User: The target is a nucleotide kinase from Erysipelotrichia, possibly just one domain of it. Where does this 88-residue minibinder sit on it?

Target: MVKIITGKVNAGKTTTLLKTYRLDRKGDGFAAIKKMNGNEVYGYNMFHLSNDNIIPWMVHQKYFLRDFTKTGKFGPFYLNLDLLAMLESIIDELIAQRISPIYLDEVGVLEINGGGYHNILKKLLSSGLDLVITVRDDLVKPVASHFDIKDYELVQVQGEE

Starting binder: MSALDEAIEAAADALFQLGIDVDDGEAEEIDPDEPLPPSVKPPRDAAGRLAPIQMSLLREPDGDVIAYVLITRDGERRLFKIRFRRRR

A model of the two together, with the target as the first chain:
Amino acid sequence: MVKIITGKVNAGKTTTLLKTYRLDRKGDGFAAIKKMNGNEVYGYNMFHLSNDNIIPWMVHQKYFLRDFTKTGKFGPFYLNLDLLAMLESIIDELIAQRISPIYLDEVGVLEINGGGYHNILKKLLSSGLDLVITVRDDLVKPVASHFDIKDYELVQVQGEE
Amino acid sequence: MSALDEAIEAAADALFQLGIDVDDGEAEEIDPDEPLPPSVKPPRDAAGRLAPIQMSLLREPDGDVIAYVLITRDGERRLFKIRFRRRR
């Protein structure tokens, strides 16, 4: 079963994902925690749900000072590729242990283009584990089409009136 | 800004973004090689090369949160223990 938590940017998708994990008390996964510098986005940290580890995932290019040894690029952000490799290894272990559901935050354009969680998500979809993902509302159909997700539950989050 | 202040700010920001409601607490620098509590499972990174700042949270039963913040710069590892008190 795939559950897609959807809404506009800043509508509370990550908050909803975190609440779902806490109430269910099962599974494992990764949330994307925004870091601000004043009114500007500094970057994003990865939050590992089962162990409360927090590691820089993305840093905006205007603030980046060789923060990561192996780096990727997505729009204005440099990506921590060593972290991504660690997350892939963690997902392999979770699949082997049949840990379910798996939570992935911020699935979108990066993944449609083969980066970020792309390979992780393909593995999870073939594993039979339950998934909870967050996807911006305009990207639900593109994501579902790209990954051939034919049957999913949609949870709409409204963060503004 | 000192490394201690940087660690405090990073931890406080992370708790705020996670929606964990706490008050200010106590902070100290500790030996980076000191064994952590068994329940704290930081990413293994022998040289701290995964990122220049990493942290692990320990949520205590009474609602206090301890952040273990590792800052790595120019090969130097500094570890900070920051206790945040549960807001009542």

Reply: It lies along the target strand containing Asp52, Asn53, Ile54 and Ile55, pairing with it through its own second strand. On one side, the binder's first helix covers target Ile33 and Phe47. On the other, a binder loop reaches target Asp82, Leu83 and Met86. All structures and binding outcomes here are predicted rather than measured. Each round starts from the best design so far, the working design.

User: True or false: with D13N/P52G, the binder no longer binds as well as the starting design.

Reply: True, predicted binding is far weaker. Binder residue 13 only grazes the target either way, while Gly52 gives up most of proline's contact with target Asp67. Nearby, binder Leu50 loses its backbone hydrogen bond to target Asn80 and its packing against Leu83. A flexible glycine may loosen this loop.

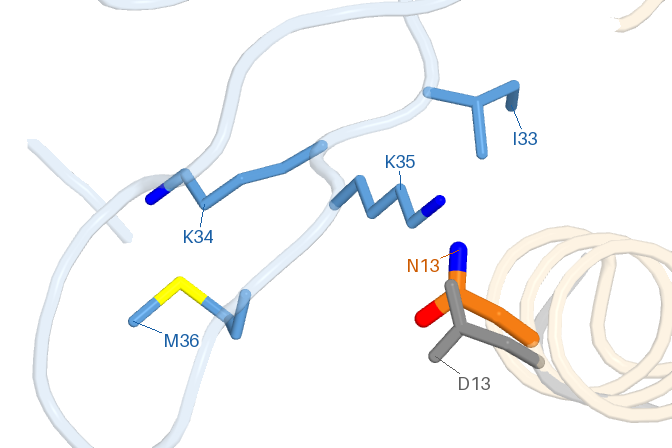
D13N is shown with the old side chain gray, the new one orange, and target Ile33, Lys34, Lys35 and Met36 blue. In every panel, a dashed line is a polar contact in that particular model; only those that persist from model to model count as bonds in the text.

User: Would Q17A/P52Q be a step backward?

Reply: Yes, modelled binding worsens greatly. Binder Gln17 rests against target Ile33 and Lys34, but the shorter alanine keeps only Ile33. Binder Gln52 loses proline's contact with target Asp67 and merely brushes Pro56. Either loss could matter.

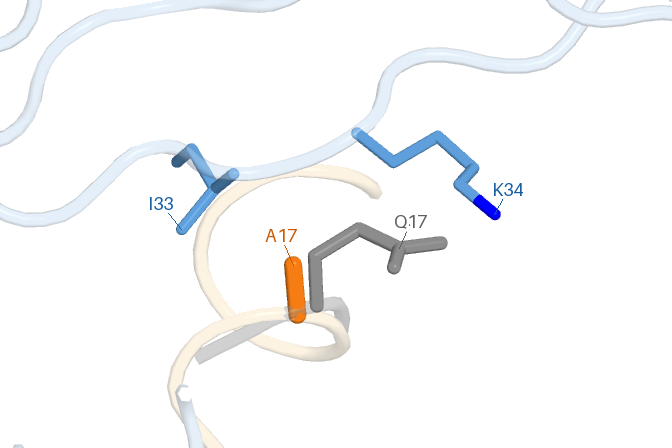
Q17A is shown beside target Ile33 and Lys34.

User: Is binding better after D13E/I53P, or not?

Reply: Not better; it is predicted to be much worse. Binder Glu13 gains a hydrogen bond to the target's Met36 backbone, and binder Pro53 meets target Ile55. However, the pose shifts, and binder Leu50 loses its contacts with target Ile55, Asn80 and Asp82. Proline lacks a backbone NH and may distort the strand.

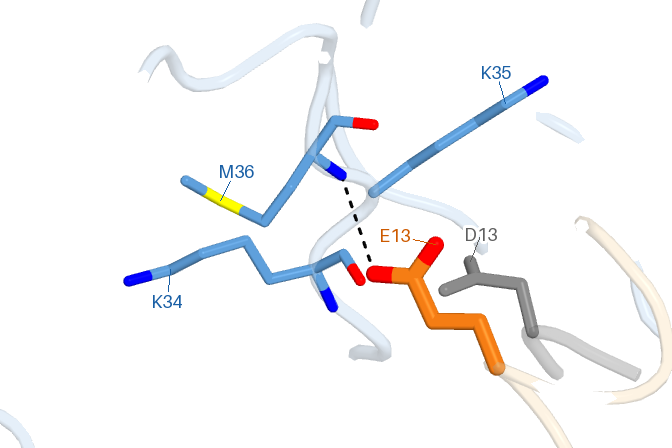
D13E is shown with target Lys34, Lys35 and Met36.

User: Is the M55F/L57A variant a stronger or weaker binder than the working design?

Reply: Far weaker in the prediction, with no reliable placement on the target. Binder Met55 and Leu57 form backbone hydrogen bonds with target Ile54 and Asp52 respectively, and both lean on Ile54. A rigid ring may crowd that spot, while alanine would cover less of it.

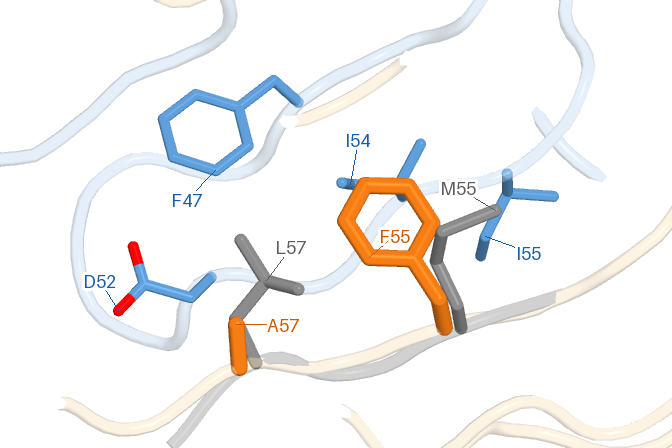
M55F/L57A is overlaid on the earlier pose, near target Phe47, Asp52, Ile54 and Ile55.

User: Could you say whether M55H/L57Y is favorable for binding?

Reply: It is computed to be highly unfavorable, and the binder's position becomes uncertain. Both strand residues become more polar aromatics, which plausibly fit around target Ile54 less well than the flexible, nonpolar originals.

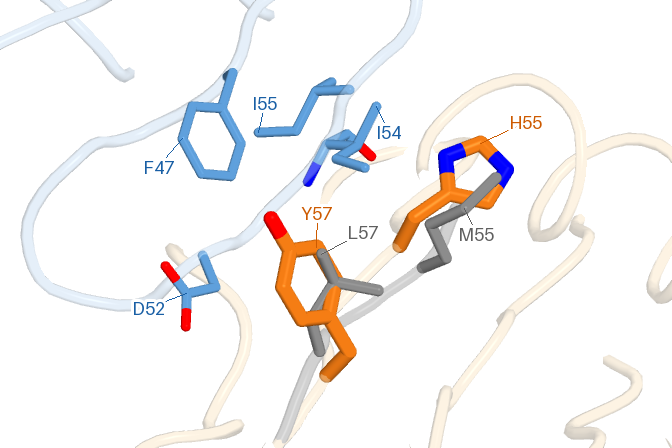
M55H/L57Y is shown with target Phe47, Asp52, Ile54 and Ile55.

User: True or false: L18F/A51V leaves the binder binding less well than the working design.

Reply: True, and the predicted drop is large, with no dependable pose. In the working design, binder Leu18 sits on target Ile33 and Phe47, and binder Ala51 on target Pro56. Both replacements stay hydrophobic but add bulk, so shape may be the problem.

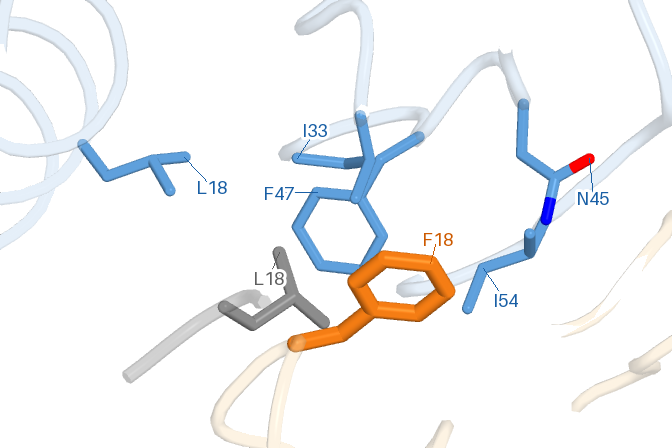
The binder's L18F is shown among target Leu18, Ile33, Asn45, Phe47 and Ile54.

User: Would A14L/Q17N set this binder back?

Reply: Yes, expected binding falls sharply, and no clear complex emerges. On the binder helix, Ala14 just skims target Ile54, and leucine may not fit there. Asparagine keeps the amide of binder Gln17 but has less reach toward target Ile33 and Lys34.

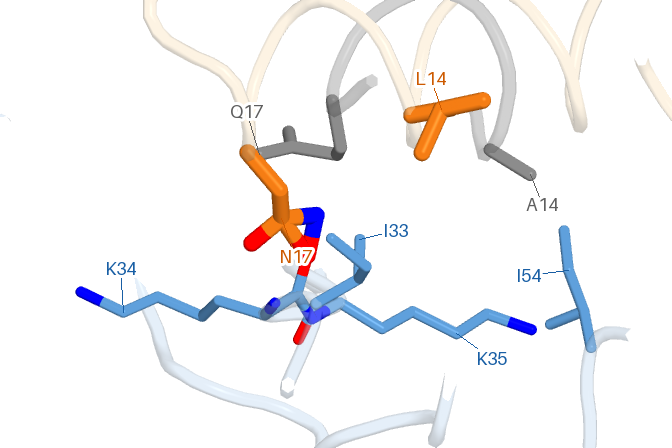
A14L/Q17N is shown with target Ile33, Lys34, Lys35 and Ile54.

User: Does Q17N/L18R improve binding, or not?

Reply: It does not. Predicted binding is far worse, and the pose is unresolved. Besides shortening binder residue 17, this puts a charge where binder Leu18 meets target Ile33 and Phe47, probably a poor match for those nonpolar side chains. The starting sequence is still the working design.

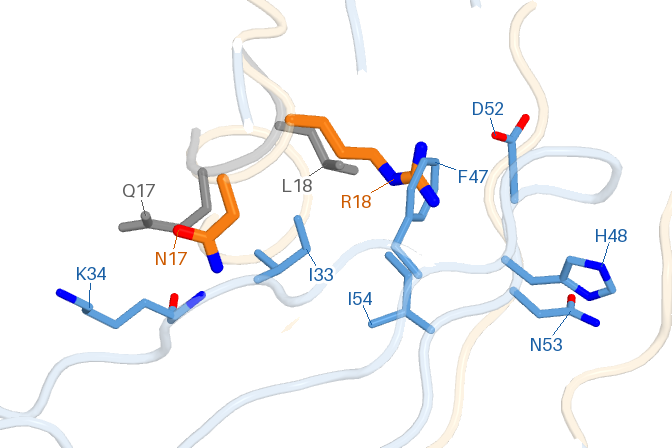
Q17N/L18R is overlaid on the earlier pose, near target Ile33, Lys34, Phe47 and Asp52.

User: Is the A51G/I53V variant stronger or weaker than the working design?

Reply: Stronger, by prediction, so it becomes the working design. Binder Gly51 trades alanine's packing against target Pro56 for light touches on Pro56, Asp67, Phe68 and Asn80. Binder Val53, like isoleucine before it, hardly meets the target. These contacts do not explain the gain, though smaller residues might let the loop and strand settle more comfortably.

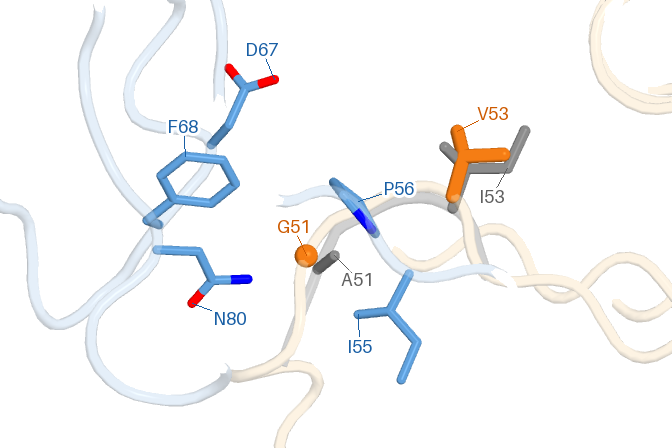
A51G/I53V is shown with target Ile55, Pro56, Asp67, Phe68 and Asn80.

User: Is Q17D/L18I a favorable change?

Reply: No, it is modelled as very unfavorable. Yet binder residue 17 still lies against target Ile33, and binder residue 18 keeps target Ile33, Phe47 and a backbone hydrogen bond to Arg22. The contacts offer no explanation, although aspartate and isoleucine generally suit helices less well than the residues they replace.

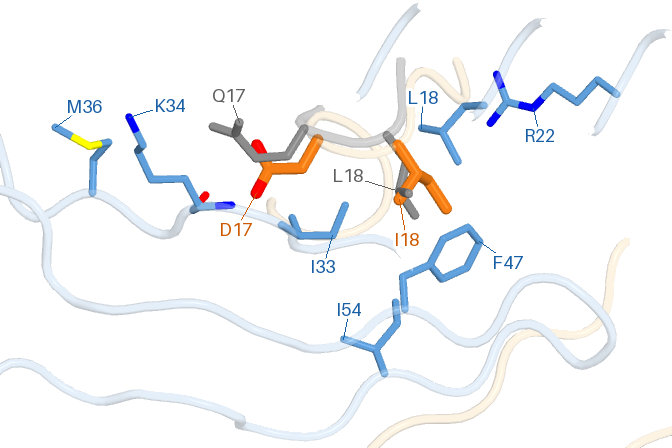
Q17D/L18I is shown with target Arg22, Ile33, Lys34 and Phe47.

User: True or false: with L18N/P43G, binding falls short of the working design's.

Reply: True, far short in the prediction, which finds no settled pose. Polar asparagine seems ill suited to target Ile33 and Phe47. Glycine also removes the binder's Pro43 ring, which rests on target Ile55 and may stiffen the loop.

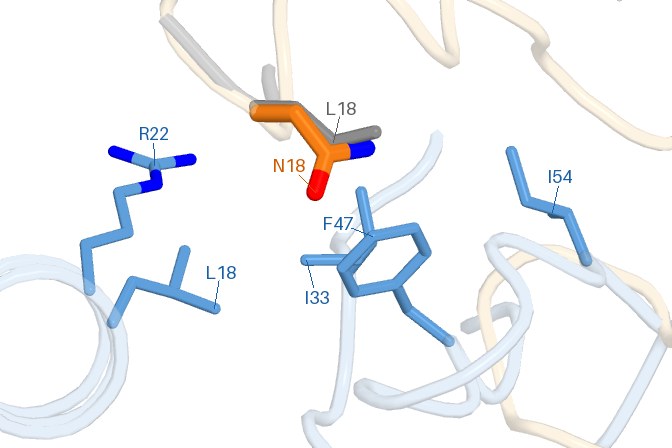
The binder's L18N is overlaid on the earlier pose, near target Arg22, Ile33 and Phe47.

User: Would L18A/G51S be a step backward?

Reply: Yes, a large one for computed binding, and the docking is uncertain. Alanine probably cannot fill the space binder Leu18 occupies beside target Ile33 and Phe47. Serine adds a polar group where the binder loop passes target Pro56.

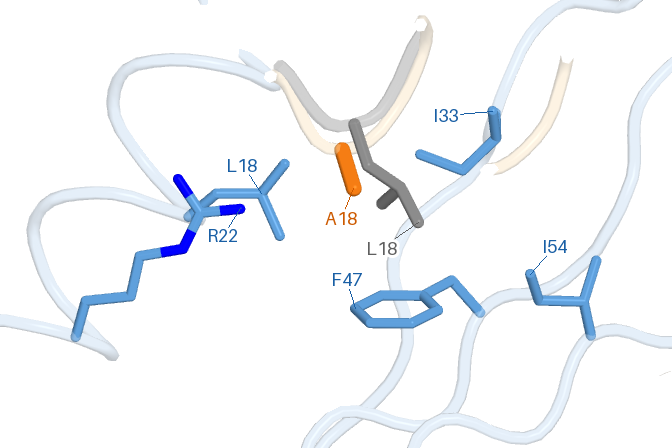
The binder's L18A is overlaid on the earlier pose, near target Arg22, Ile33 and Phe47.

User: Is binding better after P52Y/M55T, or not?

Reply: No, it is expected to be much worse, with no trustworthy bound arrangement. The binder loses the rigid proline that meets target Asp67. Threonine usually suits strands, but may be too short and polar to replace binder Met55 against target Ile54.

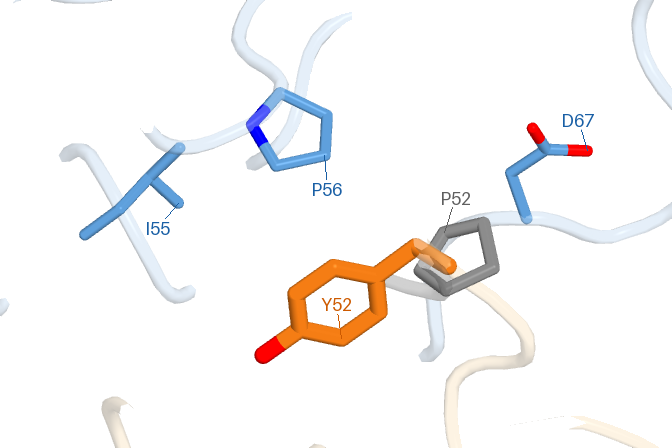
P52Y is overlaid on the earlier pose, near target Ile55, Pro56 and Asp67.

User: Does L18M/G51R make a stronger or weaker binder?

Reply: A far weaker one, according to the prediction, which cannot place it reliably. Methionine is nonpolar but may not match leucine's fit on target Ile33 and Phe47. Arginine may crowd the spot where binder Gly51 skirts target Pro56, Asp67, Phe68 and Asn80.

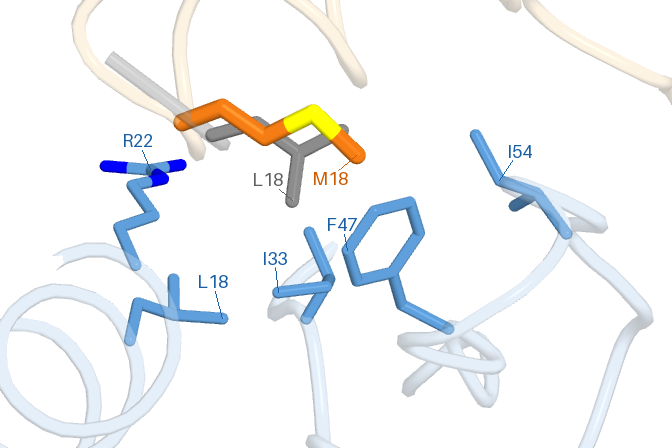
The binder's L18M is overlaid on the earlier pose, near target Arg22, Ile33 and Phe47.

User: Could you say whether L50H/L57K favors binding?

Reply: It is predicted to be strongly unfavorable, leaving no convincing pose. Binder Leu50 nestles among target Ile55, Asp82, Leu83 and Met86, a largely nonpolar pocket that histidine may fill poorly. Binder Lys57 could in principle pair with target Asp52, but gives up leucine's fit against target Ile54.

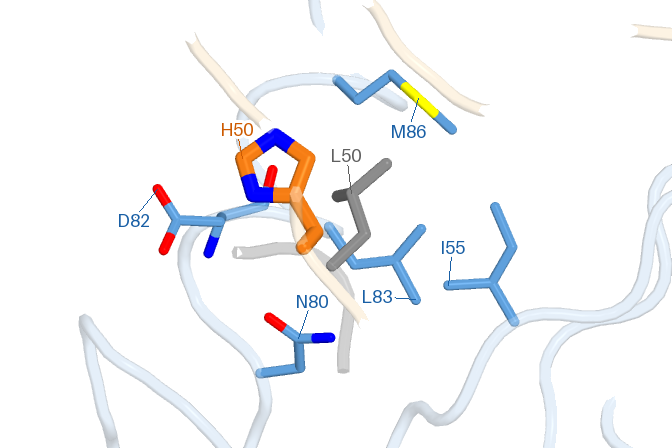
L50H is overlaid on the earlier pose, among target Ile55, Asn80, Asp82, Leu83 and Met86.

User: True or false: after L18Q/L50Y, the binder holds the target less well.

Reply: True, much less well as modelled, and its placement is unclear. Glutamine brings an amide to the greasy patch at target Ile33 and Phe47. Tyrosine may be too large and polar for the pocket by target Leu83 and Met86. The working design still carries only A51G/I53V.

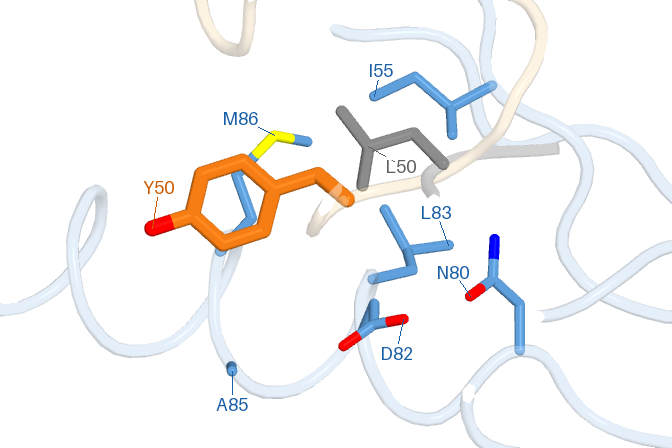
L50Y is shown with target Ile55, Asn80, Asp82, Leu83, Ala85 and Met86.

User: Would D13N/S39Q be a step backward?

Reply: No, a step forward in predicted binding, and both replacements are kept. Where binder Asp13 only brushes the target, Asn13 hydrogen bonds to the target's Lys34 backbone and lies against Lys35. Unlike aspartate, its amide can donate a hydrogen bond, which may help. Binder residue 39 has no lasting target contact before or after, but an indirect effect is possible. D13N also appears in the much poorer first-round variant, so the accompanying changes evidently matter.

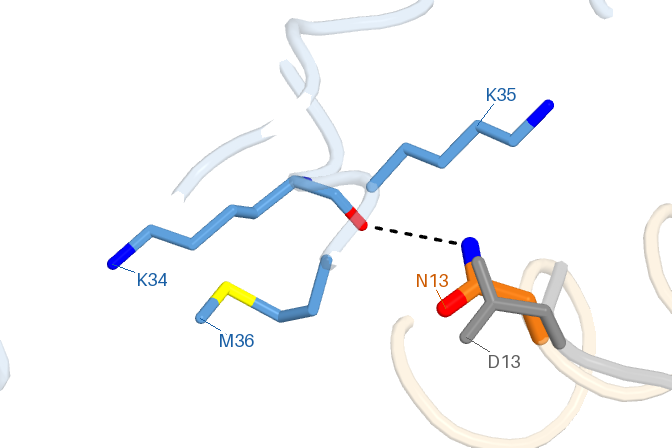
D13N is shown beside target Lys34, Lys35 and Met36.

User: Is binding better with A46I/R49A, or not?

Reply: Not better; it is computed to be far worse, without a well-defined complex. In the working design, binder Arg49 forms a salt bridge from the loop to target Asp82, which alanine cannot make. Binder Ala46 has no persistent target contact, though isoleucine there could disturb the loop.

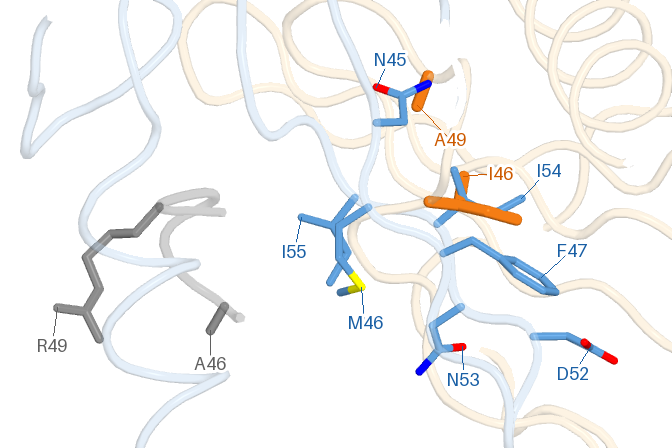
A46I/R49A is overlaid on the earlier pose, with target Phe47, Asp52, Asn53, Ile54 and Ile55.

User: Which design comes out best overall?

Reply: The one carrying D13N/S39Q/A51G/I53V. It is predicted to bind far better than the start, and its interface is modelled with confidence.

Its sequence is: MSALDEAIEAAANALFQLGIDVDDGEAEEIDPDEPLPPQVKPPRDAAGRLGPVQMSLLREPDGDVIAYVLITRDGERRLFKIRFRRRR

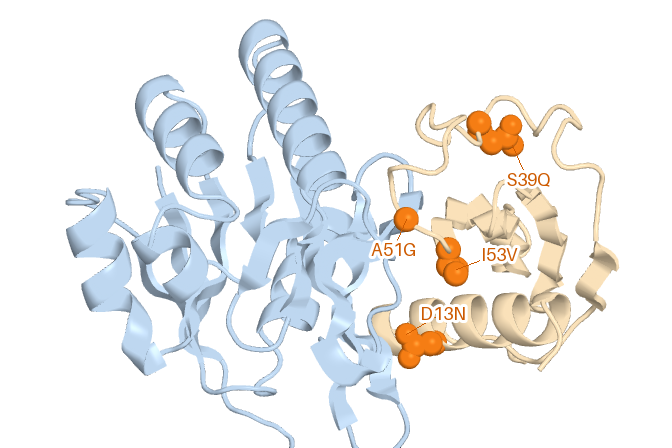
The final complex shows the target in pale blue and the binder in pale orange, with side chains that differ from the start as orange spheres.

User: What does this target want from a binder?

Reply: The predictions favor a paired strand with hydrophobic anchors on either side. On the strand, binder Met55 and Leu57 supply backbone hydrogen bonds and nonpolar cover for target Ile54. Binder Ser56 hydrogen bonds to target Asn53, and binder Arg59 forms a salt bridge with target Asp52. The anchors are binder Leu18, on target Ile33 and Phe47, and binder Leu50, among target Ile55, Leu83 and Met86.

Around them, the favored binder has the amides Asn13 and Gln17 near target Lys34, a positive Arg49 facing target Asp82, prolines at loop positions 43 and 52, and the small Gly51 together with Val53.

Because replacements come in pairs, each position's preference is an inference. With that caution, the predictions argue against changing the size, shape or polarity of the anchoring leucines, putting aromatic or polar residues at binder positions 55 and 57, shortening Gln17, removing Arg49 or those loop prolines, and placing proline in the pairing strand.